Biochemist: Which surface does this nanobody cover? The target is a bacterial NFACT RNA-binding domain-containing protein.

Target: MMPEVFEYVLPGDWIVLAGKTDADNDRLSLKIAKSDDWWFHVRGMPGSHVILRAKKGVEPDRETLKRAAAIAAYHSKARNGGVVAVSCTQARYVSKPPGAKPGTVSIRKEIVLKVHPGIEER

Starting nanobody: EVQLVESGGGLVQAGESLRLSCAASGSISSAIILGWYRQPPGKQREGVAAIFSGDSLWYAESVKGRFAISKANAKNTVYLQMNSLRPEDTAVYYCKVSRSGVSYWGQGTQVTVSS

Predicted structure:
Amino acid sequence: MMPEVFEYVLPGDWIVLAGKTDADNDRLSLKIAKSDDWWFHVRGMPGSHVILRAKKGVEPDRETLKRAAAIAAYHSKARNGGVVAVSCTQARYVSKPPGAKPGTVSIRKEIVLKVHPGIEER
Amino acid sequence: EVQLVESGGGLVQAGESLRLSCAASGSISSAIILGWYRQPPGKQREGVAAIFSGDSLWYAESVKGRFAISKANAKNTVYLQMNSLRPEDTAVYYCKVSRSGVSYWGQGTQVTVSS
Repeated sequence: MMPEVFEYVLPGDWIVLAGKTDADNDRLSLKIAKSDDWWFHVRGMPGSHVILRAKKGVEPDRETLKRAAAIAAYHSKARNGGVVAVSCTQARYVSKPPGAKPGTVSIRKEIVLKVHPGIEER
Repeated sequence: EVQLVESGGGLVQAGESLRLSCAASGSISSAIILGWYRQPPGKQREGVAAIFSGDSLWYAESVKGRFAISKANAKNTVYLQMNSLRPEDTAVYYCKVSRSGVSYWGQGTQVTVSS
């Protein structure tokens, strides 16, 4: 099935995609995301996989990464909570372990961003 | 507002090819998702192929290797090359453009593949 995603545009015209279901999360993270794209997911609880599309020759600043992480927190069980820890890495470091359930992946080279849930755009 | 008009449909025999075009009334360069969908007779509309922002491609398993989606930003047009057509590809084909959660659809073009 075609991946279904939420779509966001952040300041600086950064594109963010968030998966709607576990199967959409797999397709987004493993098929749609490109190696240099940034990947986000709340730590230790269910939530969407979130992709921030990389731009050629441009690195996202910390605020842009935090806004993408806040979207991941918004699309999680922690939506209505306070500060949430969100894992961030690049898509090249996201992999599907053999036999893993839909929406379950392994990651490497994680950094953790602490953010409030929110879908603020421009 | 973006208006989409599909063309290139028709009646063909199994094994033949068709190329669908989707002309947009405005720029497609800022679209987050560009897609082709189809509705077979008596069935629900289903996704066929898509281009995501960053030029990632997606294809339904049933068309992978036979269909190719492409775009020409300068012409504000999305294409679907359909090769090795089969009777089960018979459907009304729709173009879709999406940005920031807003979707625009064409009116559709009929593709009929006889055995």

Structural biologist: It covers the target's N-terminal M1, M2 and P3, strand residues E7 and I15, helical I32, and loop residues K34 and R53. Numbering runs sequentially along each chain, without an antibody scheme. Every structure and outcome here is computed; none is measured.

Biochemist: The first mutant combines S56T, W58Y and G101R. In CDR2, S56 contacts target I32 and R53, and W58 lies against target M1, M2 and P3. CDR3's G101 makes a backbone hydrogen bond to target E7. Is binding preserved, improved or reduced?

Structural biologist: Improved, by prediction, so this becomes the template for further edits. T56 keeps the serine's contacts, Y58 adds hydrogen bonds to the backbone of target M1 and M2, and R101 forms a salt bridge with target E121. Binder R99 also gains target V9 and D13, and S100 reaches target E121. Better charge pairing may help, but no single edit can take the credit.

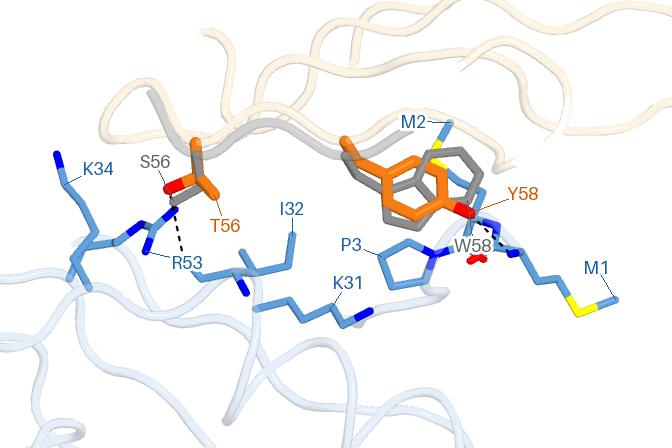
W58Y and S56T near target M1, M2, P3, I32 and R53, with old side chains gray, new ones orange and target residues blue. In every panel, a dashed line is a polar contact in that particular model; the discussion ignores those that don't recur across predictions.

Biochemist: S103 in CDR3 has no steady contact with the target. What does S103T do?

Structural biologist: It strengthens predicted binding and joins the template. T103 has no steady contact either, so the contacts don't explain the gain.

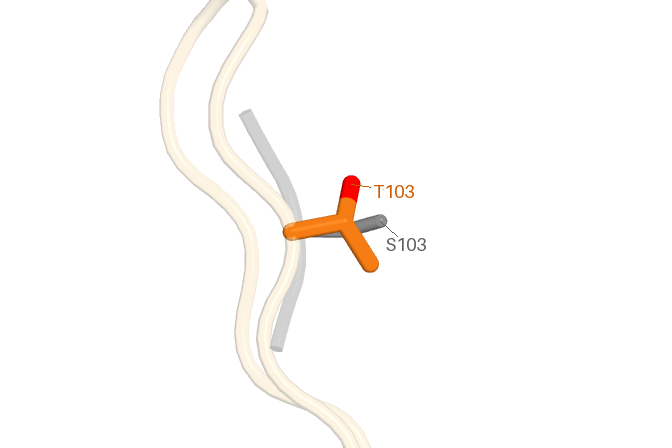
S103T, with no target residue close enough to draw.

Biochemist: CDR2's F52 rests on target P3 and I32. Give me a call on F52N: keep, cut or indifferent?

Structural biologist: Cut; predicted binding worsens sharply, and the nanobody cannot be placed reliably. A small polar amide probably cannot replace a ring against those nonpolar residues.

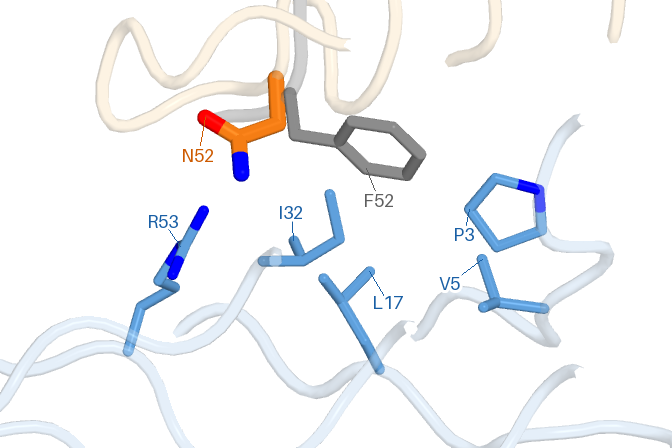
F52N overlaid on the template's pose, near target P3, V5, L17 and I32.

Biochemist: CDR1's I32 touches target E7 and I15, CDR2's A50 touches target M2, and Y58 covers the target's N-terminus and I32. What's the likely effect of I32K, A50I and Y58Q together?

Structural biologist: Likely a large loss in binding, with no trustworthy pose. Charge beside target I15, crowding at target M2 or the missing ring could each be responsible.

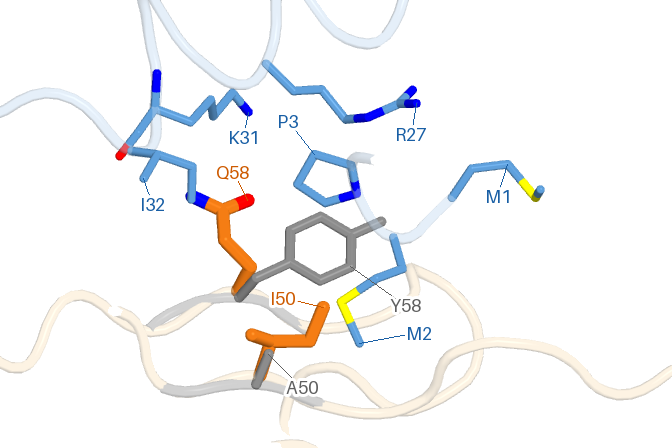
Y58Q and A50I overlaid on the template's pose, near target M1, M2, P3 and I32.

Biochemist: Should I prioritize I32L with I33A and G54A? Both CDR1 isoleucines lean on target E7, binder I32 also meets target I15, and G54's backbone hydrogen-bonds to target K34.

Structural biologist: No; predicted binding falls steeply, again without a dependable pose. CDR1 may need its β-branched shapes, or CDR2 its flexible glycine, but this mutant cannot separate them.

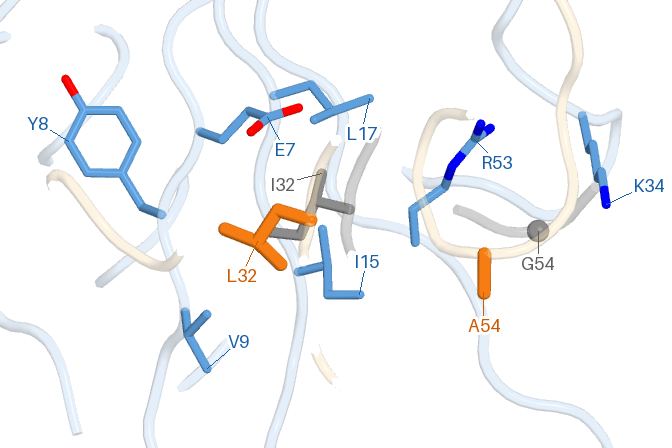
I32L and G54A near target E7, V9, I15, K34 and R53.

Biochemist: R99 bonds to target E7 through its backbone, lies on target V9 and pairs with target D13. Does R99N preserve, improve or reduce binding?

Structural biologist: It greatly reduces predicted binding. N99 only grazes target E7. Binder S100 meets target Y8 but loses its backbone bond to E7, and R101 loses its salt bridge. Arginine's length and charge seem to hold the whole loop in position.

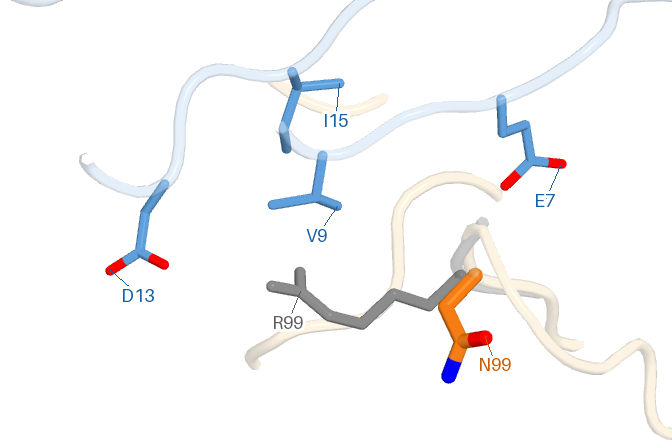
R99N near target E7, V9, D13 and I15.

Biochemist: What does R101F do, given R101's salt bridge with target E121?

Structural biologist: It weakens predicted binding severely, leaving no convincing pose. Phenylalanine cannot pair with glutamate. Since the starting glycine allowed a pose without that pairing, the bulky ring may be a problem too.

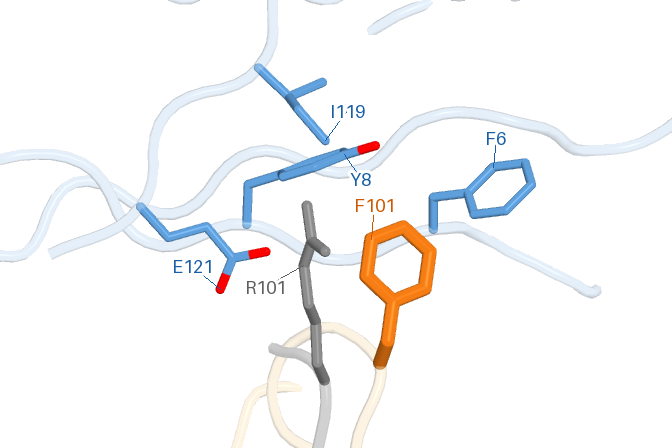
R101F near target F6, Y8, I119 and E121.

Biochemist: CDR2's S53 makes a backbone hydrogen bond to target R53. Your call on S53A?

Structural biologist: Indifferent; predicted binding is about flat, and the template keeps serine. A53 sits against target R53. Binder F52 and D55 gain contacts, while G54 and R99 lose backbone bonds. The serine hydroxyl appears dispensable.

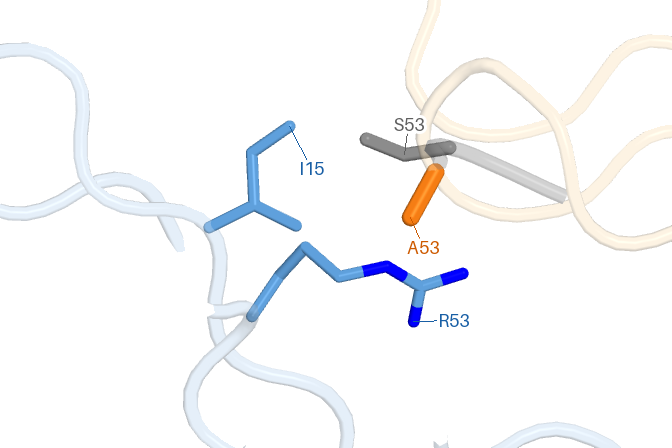
S53A near target I15 and R53.

Biochemist: S100 hydrogen-bonds to target E121 and, through its backbone, to target E7. What's the likely effect of S100T?

Structural biologist: Likely a large loss. T100 just brushes target E7, V9 and E121. Binder R101 meets target Y8, but R99 loses its hold on target E7, V9 and D13. The added methyl probably displaces a closely fitted loop.

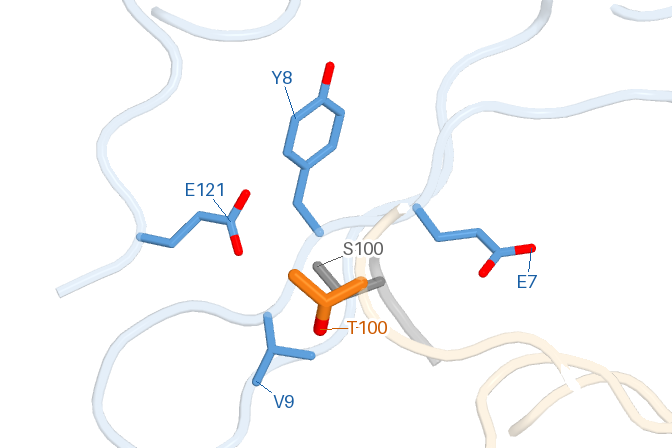
S100T near target E7, Y8, V9 and E121.

Biochemist: Back to binder S53 and its backbone bond to target R53. Should I prioritize S53F?

Structural biologist: Yes; predicted binding rises, and this is the new template. F53 nestles among target I15, L17, I32, I51 and R53. Binder D55 gains a salt bridge to target R53, and F52 and Y58 extend their packing, although G54, T56 and Y58 each give up a hydrogen bond. Filling a hydrophobic pocket that serine and alanine are too small to fill plausibly outweighs those losses.

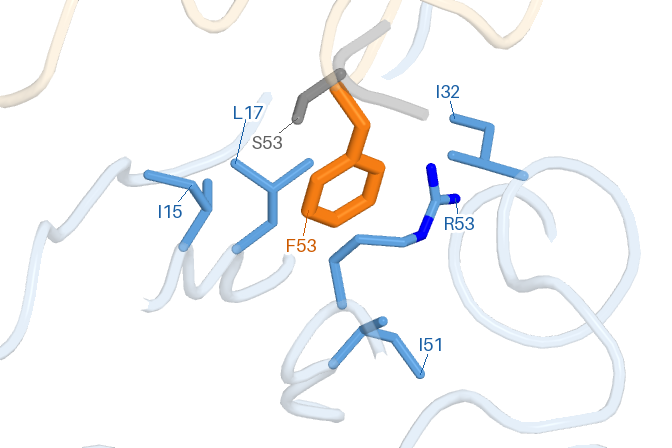
S53F near target I15, L17, I32, I51 and R53.

Biochemist: F53 occupies that pocket, S100 bonds to target E7 and E121, and R101 pairs with target E121. Is binding preserved, improved or reduced by F53P, S100F and R101S together?

Structural biologist: Much reduced, in the prediction. P53 keeps target I15 and L17 and makes a backbone bond to target R53, but no longer reaches target I32 or I51. F100 lies on target V9, and S101 bonds to the backbone of target E7. An emptier pocket and the lost E121 contacts could both contribute.

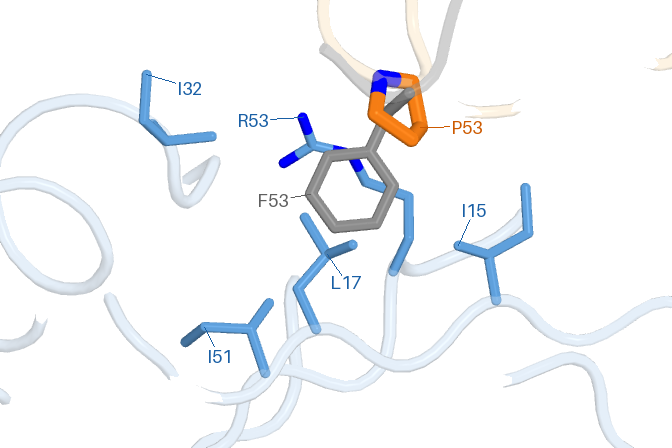
F53P near target I15, L17, I32, I51 and R53.

Biochemist: Binder I33 presses against target E7. What does I33L do by itself?

Structural biologist: It weakens predicted binding, so isoleucine stays. L33 makes only faint contact with target E7. The two residues are isomers, which suggests that the position of the branch matters.

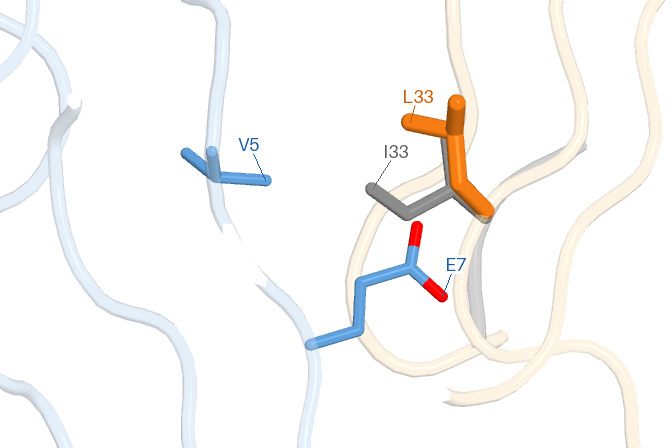
I33L near target V5 and E7.

Biochemist: F53 contacts target I15, L17, I32, I51 and R53. Keep, cut or indifferent on F53Y?

Structural biologist: Indifferent; predicted binding holds steady, and the template retains phenylalanine. Y53 keeps that packing and adds a hydrogen bond to the backbone of target I51. The bond may merely repay the cost of taking a hydroxyl out of water.

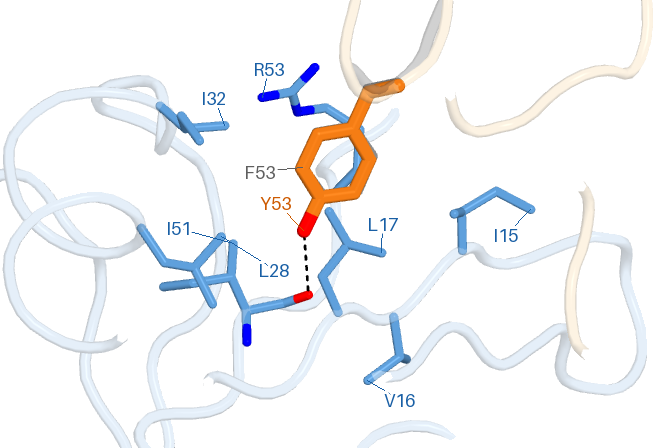
F53Y near target I15, L17, I32, I51 and R53.

Biochemist: Y58 bonds to the backbone of target M1 and spans target M2, P3, R27, K31 and I32. What's the likely effect of Y58E?

Structural biologist: Likely a heavy loss. E58 forms a salt bridge with target R27 and still touches target M2 and I32, but the other contacts go, and binder R99 slips off target V9. A charge pair seems a poor substitute for a broad ring.

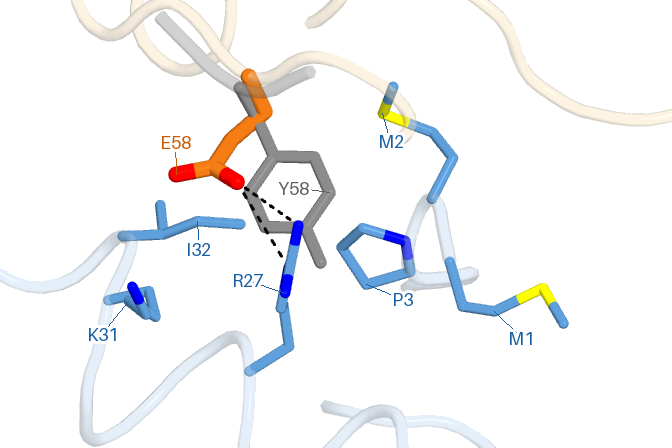
Y58E near target M1, M2, P3, R27, K31 and I32.

Biochemist: Should I prioritize F52I with Y58F and R101Y? F52 covers target M2, P3 and I32, Y58 has the contacts just described, and R101 pairs with target E121.

Structural biologist: No; predicted binding drops sharply, and no credible pose emerges. Position 101 echoes R101F, but losing F52's ring or Y58's hydroxyl could also matter.

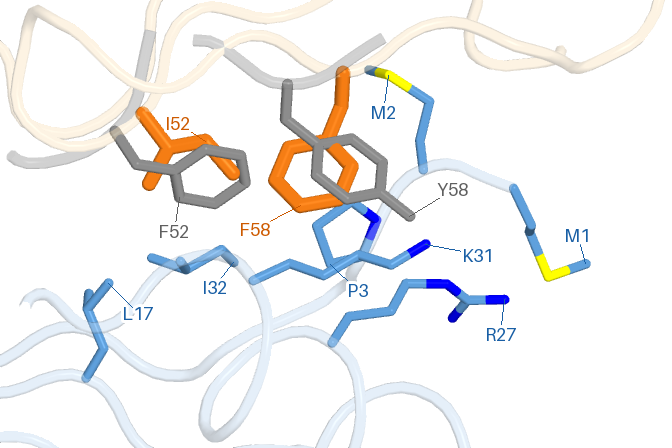
Y58F and F52I near target M1, M2, P3, R27, K31 and I32.

Biochemist: CDR3's S98 hydrogen-bonds to target E7. Does S98Y preserve, improve or reduce binding?

Structural biologist: It markedly reduces predicted binding. Y98 lies against target E7 without that bond, and binder R99 loses target E7, V9 and D13. The ring probably pushes the loop off the strand.

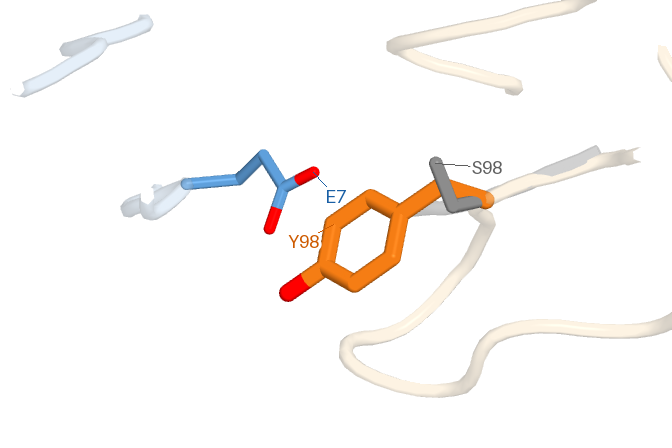
S98Y beside target E7.

Biochemist: Which design comes out best overall?

Structural biologist: The template carrying S53F, S56T, W58Y, G101R and S103T. Its predicted binding is far better than the start's, with a confidently modelled interface.

Final nanobody: EVQLVESGGGLVQAGESLRLSCAASGSISSAIILGWYRQPPGKQREGVAAIFFGDTLYYAESVKGRFAISKANAKNTVYLQMNSLRPEDTAVYYCKVSRSRVTYWGQGTQVTVSS

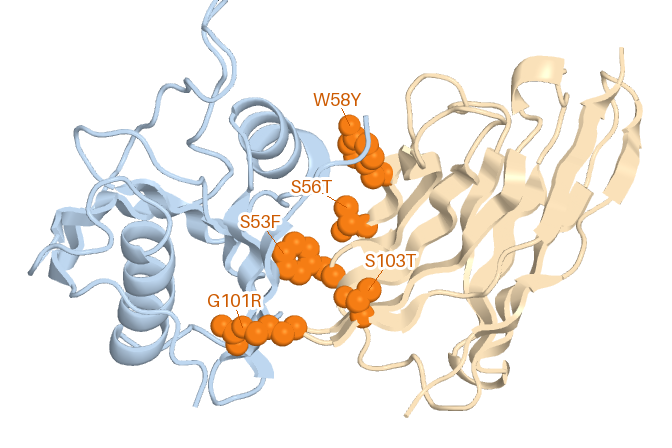
The final complex, with the target pale blue, the binder pale orange and side chains that differ from the start as orange spheres.

Biochemist: So what does this target want from a binder?

Structural biologist: The predictions favor aromatic rings in CDR2: F52 and Y58 over the target's N-terminus and I32, and phenylalanine or tyrosine at 53 in the pocket lined by target I15, L17, I32 and I51. In CDR3, they favor small serines at 98 and 100 hydrogen-bonding to target E7, and arginines at 99 and 101 pairing with target D13 and E121. Isoleucine is preferred to leucine at binder 33, and threonine to serine at 103, the latter for no evident reason. They argue against enlarging either CDR3 serine, giving up either arginine, or trading the rings at 52 and 58 for smaller polar or acidic side chains.